The target is a MIP18 family-like domain-containing protein from Lactobacillaceae. The site in question spans helices near both ends of its sequence, a short strand and neighboring loops, and mixes charged side chains with hydrophobic ones.

Target sequence: MATDEQKEKILTALENVIDPELGIDIVNLGLVYDVDLDEDGLATVNMTLTTMGCPLTDYLSDQINTALKVLPEVDDVDIELVWYPQWTPEMMSRYARISLGIG

The starting binder, an antibody Fv: VH: EVQLVESGGGLVQPGGSLKLSCAASGFTLRLYSINWVRQAPGKGLEWVARIDNVYDLYDTYYADSVKDRFTISRDDSKNTAYLQMNNLKTEDTAVYYCARETPLGPGGWDYWGQGTLVTVSS VL: QTVVTQEPSLTVSPGGTVTLTCGSSTGAVTDRHYPNWVQQKPGQAPRGLIGSTSRRLSGTPARFSGSLLGGKAALTLSGVQPEDEAEYYCLLEYGGYAVFGGGTKLTVL

The predicted pose of the binder on its target:
Amino acid sequence: MATDEQKEKILTALENVIDPELGIDIVNLGLVYDVDLDEDGLATVNMTLTTMGCPLTDYLSDQINTALKVLPEVDDVDIELVWYPQWTPEMMSRYARISLGIG
Amino acid sequence: EVQLVESGGGLVQPGGSLKLSCAASGFTLRLYSINWVRQAPGKGLEWVARIDNVYDLYDTYYADSVKDRFTISRDDSKNTAYLQMNNLKTEDTAVYYCARETPLGPGGWDYWGQGTLVTVSS
Amino acid sequence: QTVVTQEPSLTVSPGGTVTLTCGSSTGAVTDRHYPNWVQQKPGQAPRGLIGSTSRRLSGTPARFSGSLLGGKAALTLSGVQPEDEAEYYCLLEYGGYAVFGGGTKLTVL
């Protein structure tokens, strides 16, 4: 079970993972629902995608792995796709909404 | 361990001012929204004010009952949020709590402080 | 003036099941109101139990579950314990604003 400080490091690192179509990171897009880090250095990213049922692309998987493995506490990454609650555009941060021109 | 500690409460006369602090430890305040919630003696919880996290650009919101009298702020370098209360009224008498909101999608108001008592009395 | 409405009091036997509800004067409660449930025992600070309709917050026992039910937010306690006797508040968010319900006093006897 990760400490809040460990979760914050993971969350901050995920700001470097950019959705290639929208040009906004997955944290500000509201795609990351939870993060965890176990005692063995396995980081778990509980996340969704903007379209229900879409598979996680190799590109996005590679970006997440790269971003998190910079952290010395992280040895391996597990990406768990979830579909509840269903993502909606209202889950984007205000930063993301302004960046995309939809306020 | 996550803690929020409120301070700055006390006895003040109507029309007076008071500044409350919410000191955070065990987490980085920057990523969290902070709410102030008050509870008058023998009454329920009443939301007072909110200041958003870095992702929501530190936006502020106030209950109608305190708008233009109270100002919420934060200093992330000190890991502390504040509530400046001006022109205090007897109906502002309450225990004031701060609570954090998680920054991730489906989250909530997970940790609360123990509260600080504000008494507005002549 | 937005009002959030809860049952004033409910009673349940130990081991029983009870559902608390949380309604909005503005209409049906949805996930967009981000319903939260908060527990407060006498003489203590509030403690977050449930956020975003159904997300159990840190330290919340599995017997607590949240849902949307009949246009209201609902908190269901299954297998109620004596220590669950407390006041339970819901809150709903409206954009950047929040409104608490009046609270439900849960008696376990």

Binder residues are marked HC (heavy chain) or LC (light chain) and numbered sequentially along each chain; unmarked residues belong to the target. Nothing was measured in a lab: every structure and outcome was computed.

In the starting model, HC Thr28, HC Leu31 and HC Tyr32 gathered around Glu8. The second HC loop reached Glu15 and Arg94, while the third lay against the strand at Tyr33 and Asp34. Each design was made from the best one so far, the parent sequence, and its swaps were carried forward only if it improved on that parent.

Judged against the starting sequence, glutamate in place of HC Asp56 diminished predicted binding. The aspartate had hydrogen-bonded to the backbone of Arg94, whereas glutamate rested against Ser93, and contacts with Pro85 and Glu90 disappeared elsewhere. The charge was the same, so the extra length was probably the trouble.

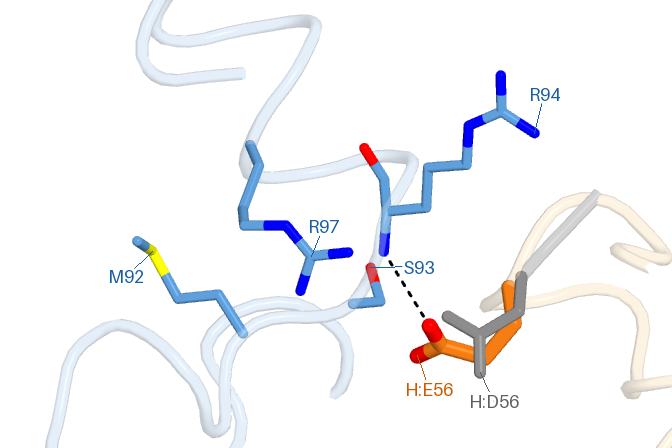
Glutamate in place of HC Asp56, with the old side chain gray, the new one orange and target residues, including Ser93 and Arg94, blue. In every panel, a dashed line is a polar contact in that particular model; the text counts only contacts that most of the models share.

With leucine in place of HC Tyr55, modelled engagement waned sharply. Tyrosine had hydrogen-bonded to Glu15, lain against Glu15 and Val27, and paired its backbone with that of Tyr95. The leucine design could not be placed reliably on the target, suggesting that the ring and hydroxyl helped anchor the binder.

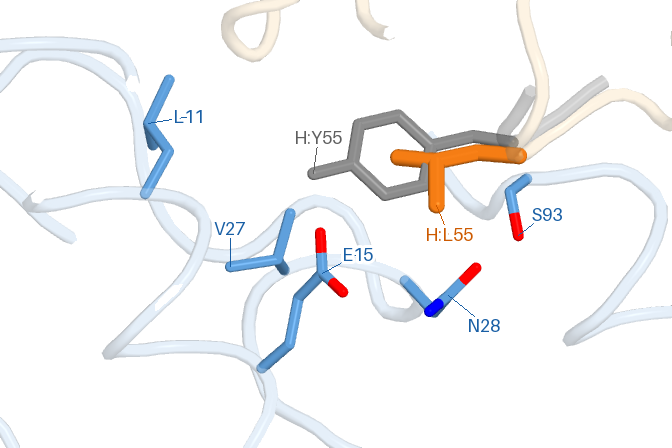
Leucine in place of HC Tyr55, with Glu15 and Val27.

Following three swaps together, lysine in place of HC Glu101, leucine in place of HC Pro106 and glycine in place of LC Arg32, the binder was predicted to hold much more tightly. HC position 101 had no steady target contact before or after. Leucine kept proline's contacts with Tyr33 and Pro85, glycine gave up arginine's contact with Glu90, and LC Asp31 gained a hydrogen bond to Tyr84. No single swap could be credited, and all three entered the parent sequence.

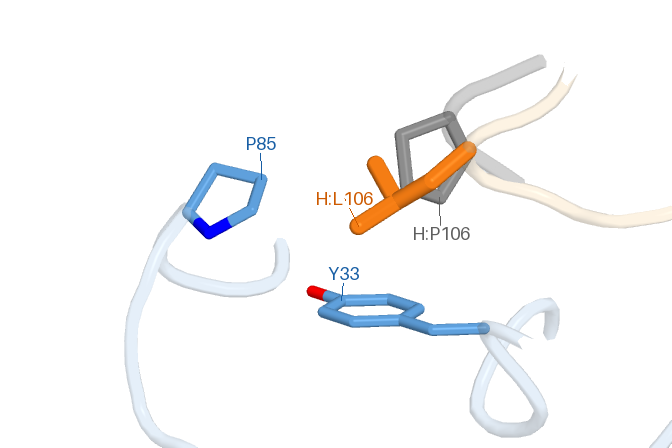
Leucine in place of HC Pro106, with Tyr33 and Pro85.

The computed outcome of putting arginine back in place of LC Gly32 was essentially no change. Arginine touched Thr88, where glycine had made no lasting contact. Glycine stayed, but this reversal suggested that the earlier gain came from one or both HC swaps.

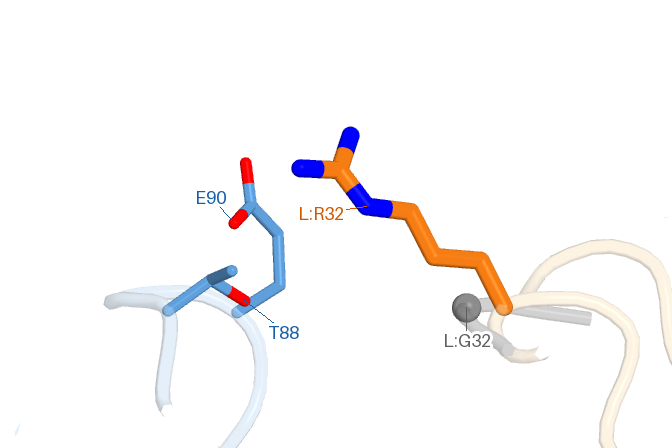
Arginine in place of LC Gly32, with Thr88 and Glu90.

Isoleucine in place of HC Tyr55 made a far weaker predicted binder. As with leucine, no dependable arrangement of the complex emerged. A branched hydrocarbon apparently could not replace a side chain that both covered Val27 and offered Glu15 a hydrogen bond.

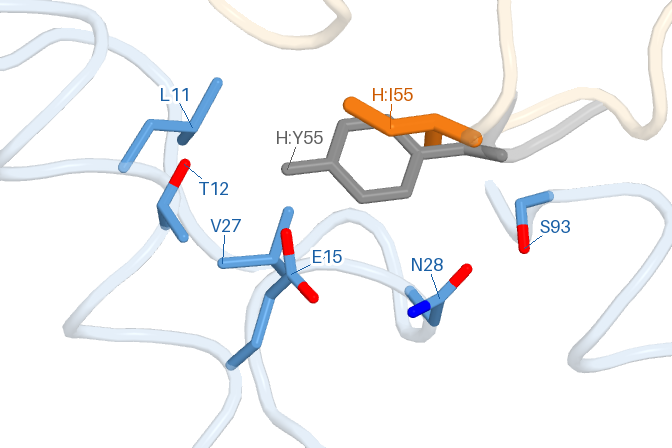
Isoleucine in place of HC Tyr55, laid onto the parent's pose, with Glu15 and Val27.

Compared with the parent sequence, tyrosine in place of LC Arg55 improved predicted binding. The arginine, originally salt-bridged to Asp34, was by now hydrogen-bonded to Asn46. Tyrosine hydrogen-bonded to Asp34 instead, and HC Leu104 gained contact with Val35, perhaps reflecting a closer fit along the strand. The swap was kept.

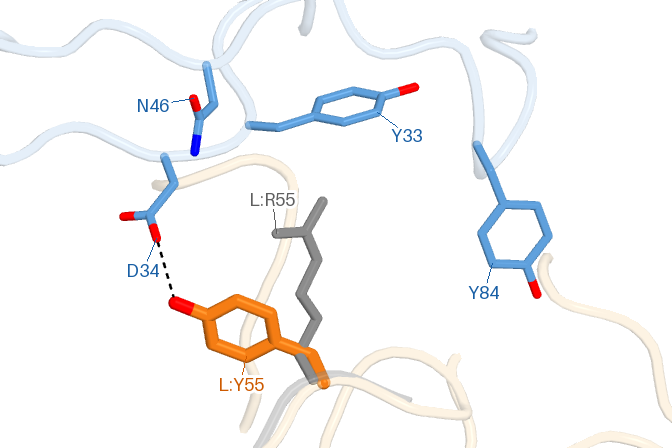
Tyrosine in place of LC Arg55, with Asp34 and Asn46.

Modelled engagement intensified with tyrosine in place of HC Leu104. Leucine had sat against Leu11, Asp34 and Val35; tyrosine met Lys7, Leu11 and Val35, while LC Tyr55 settled against Asp34. The larger ring may have better filled the space between helix and strand. This design became the parent sequence.

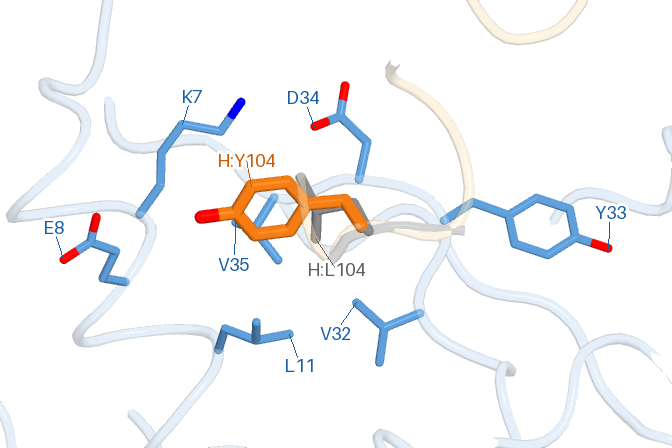
Tyrosine in place of HC Leu104, with Lys7, Leu11 and Val35.

With lysine in place of HC Tyr55, the binder was expected to hold far less tightly. Lysine formed a salt bridge with Glu15 and kept the backbone bond to Tyr95, but lost Val27 and a hydrogen bond to Ser93. Although new hydrogen bonds appeared elsewhere, HC Leu57 left Tyr95, HC Tyr104 left Val35 and HC Gly105 lost its backbone bond to Val32. Complementary charge seemed a poor substitute for the ring's fit.

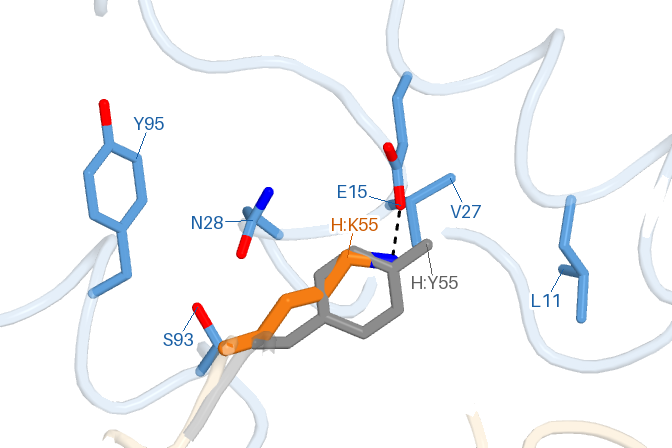
Lysine in place of HC Tyr55, with Glu15, Val27 and Asn28.

The predicted result of glutamine in place of HC Tyr32 was a large loss. Tyrosine had both pressed against Glu8 and hydrogen-bonded to it, whereas glutamine only grazed it. The third HC loop also lost contacts with Leu11, Val32 and Val35, despite gains in the other HC loops. Glutamine can donate hydrogen bonds, but probably lacked the reach and flat surface needed here.

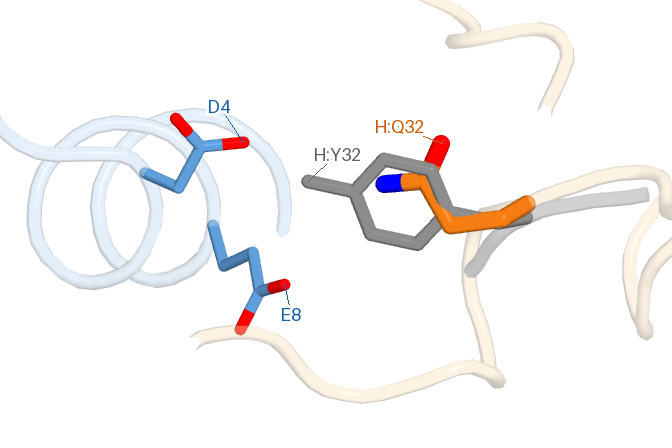
Glutamine in place of HC Tyr32, with Asp4 and Glu8.

Proline in place of HC Gly105 gave a weaker binder in the model. Glycine had made backbone-to-backbone hydrogen bonds with Val32 and Tyr33. Proline traded these for contact with Gly30, Tyr33 and Met91, and neighboring HC Leu106 lost its own backbone bond to Tyr33. Proline has no amide hydrogen and restricts the backbone, which likely disrupted the pairing.

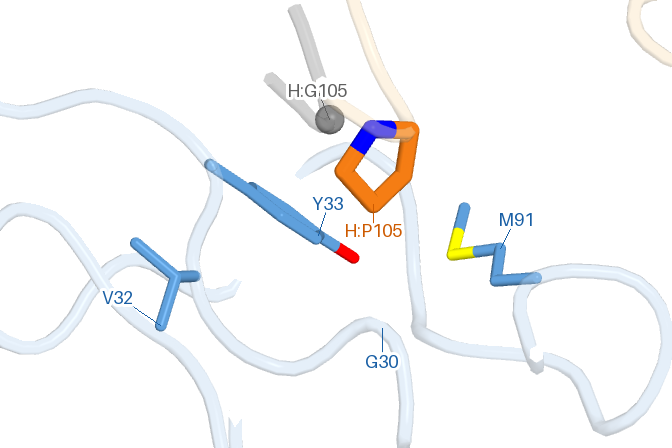
Proline in place of HC Gly105, with Val32, Tyr33 and Met91.

Relative to the parent sequence, tryptophan in place of HC Phe27 reduced computed binding. Both rings merely brushed Glu8, and HC Arg30 gained a salt bridge to Glu15. These contacts did not explain the loss.

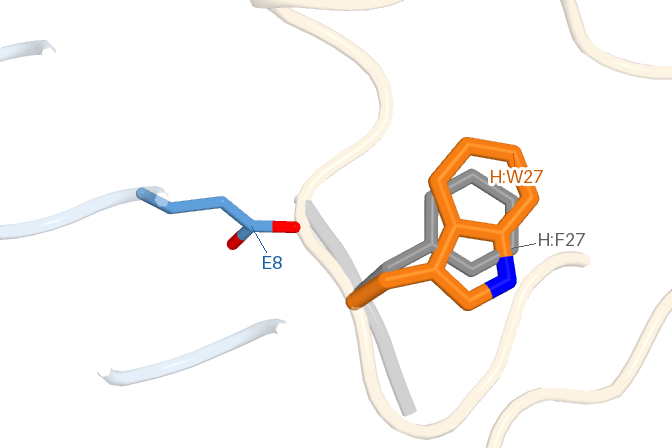
Tryptophan in place of HC Phe27, with Glu8.

Predicted engagement waned with threonine in place of HC Leu31. Leucine had leaned on Glu8, while the smaller, more polar threonine touched Leu11 instead. Losing cover over Glu8 may have been the cost. The salt bridge from HC Arg30 to Glu15 appeared again without rescuing the design.

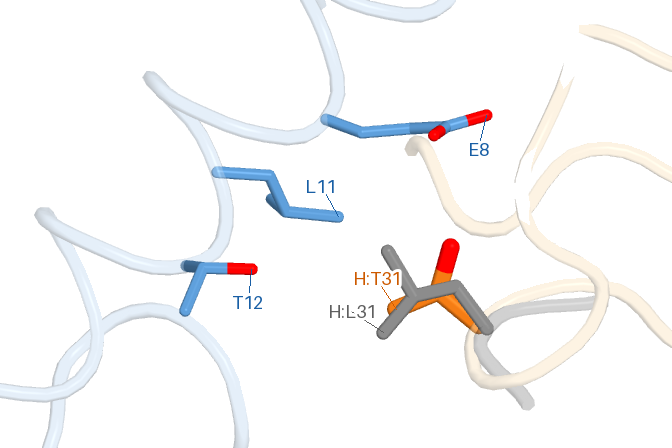
Threonine in place of HC Leu31, with Glu8 and Leu11.

Given histidine in place of HC Tyr104, the binder was expected to grip much less tightly. Histidine lay against Tyr33 and hydrogen-bonded to its backbone, abandoning Lys7, Leu11 and Val35. Since leucine and tyrosine had both reached Leu11 and Val35, hydrophobic coverage seemed to matter more than simply having a ring.

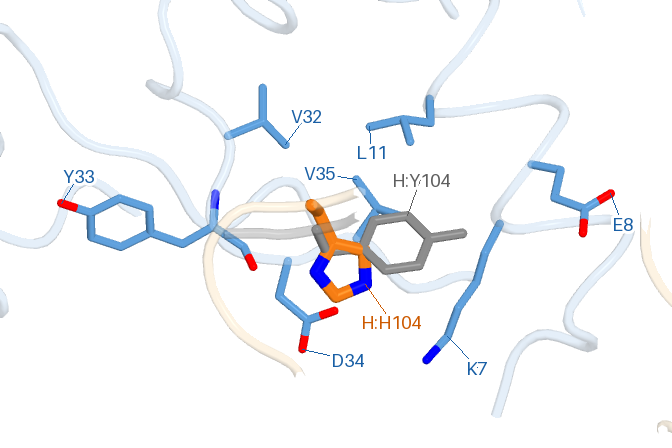
Histidine in place of HC Tyr104, with Leu11, Tyr33 and Val35.

The modelled outcome of tyrosine in place of HC Asp56 was a steep loss. The hydrogen bond to the Arg94 backbone gave way to one with the Met91 backbone, and the binder shifted. The LC picked up contacts, but HC Thr28 lost its hydrogen bonds to Glu8, and HC Tyr55 its bond to Glu15. Together with the glutamate result, this suggested that the position suits a short side chain.

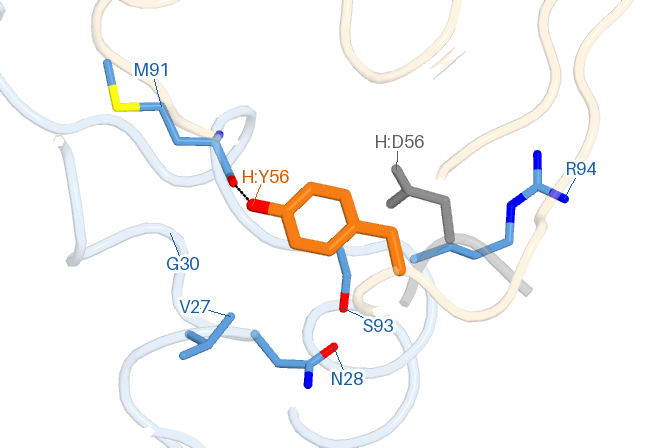
Tyrosine in place of HC Asp56, with Met91, Ser93 and Arg94.

Glutamate in place of LC Tyr34 made a binder predicted to be about as effective as the parent sequence. Tyrosine had only skimmed Met91, and glutamate found no steady partner, so there was apparently little to lose. The swap was not kept.

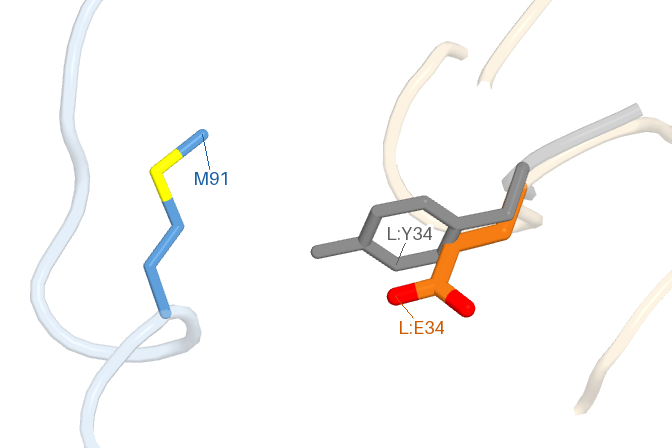
Glutamate in place of LC Tyr34, with Met91.

The best design overall carried HC Lys101, HC Tyr104, HC Leu106, LC Gly32 and LC Tyr55. It was predicted to bind far better than the start, with a confidently modelled interface.

Its sequence: VH: EVQLVESGGGLVQPGGSLKLSCAASGFTLRLYSINWVRQAPGKGLEWVARIDNVYDLYDTYYADSVKDRFTISRDDSKNTAYLQMNNLKTEDTAVYYCARKTPYGLGGWDYWGQGTLVTVSS VL: QTVVTQEPSLTVSPGGTVTLTCGSSTGAVTDGHYPNWVQQKPGQAPRGLIGSTSYRLSGTPARFSGSLLGGKAALTLSGVQPEDEAEYYCLLEYGGYAVFGGGTKLTVL

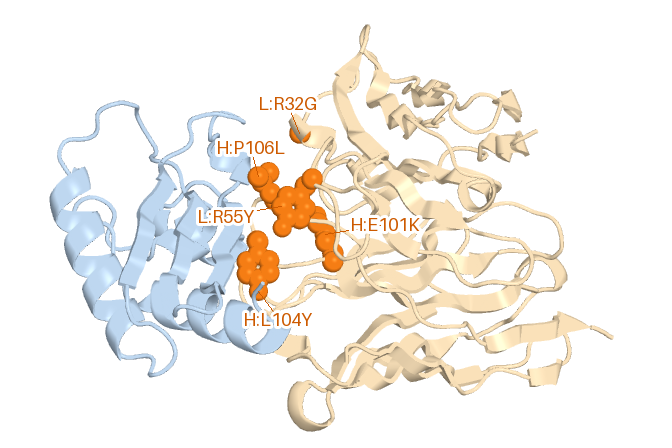
The whole final complex, with the target pale blue, the binder pale orange and side chains that differ from the start as orange spheres.

Against this target, the predictions favored tyrosines that combine a broad surface with a hydrogen bond to an acid: HC Tyr32 at Glu8, HC Tyr55 at Glu15 and Val27, and LC Tyr55 at Asp34. They also favored a large, mostly hydrophobic side chain at HC 104 to span Leu11 and Val35, followed by glycine at HC 105 and a backbone free to pair with Val32 and Tyr33. Short aspartate suited HC 56 beside Arg94, and leucine suited HC 31 over Glu8, while LC 32 and LC 34 tolerated the changes tried.

The predictions argued against aliphatic or positively charged replacements for HC Tyr55, glutamine at HC 32, histidine at HC 104, proline at HC 105, and extra bulk at HC 27 or HC 56. New salt bridges to Glu15 did not make up for a lost fit.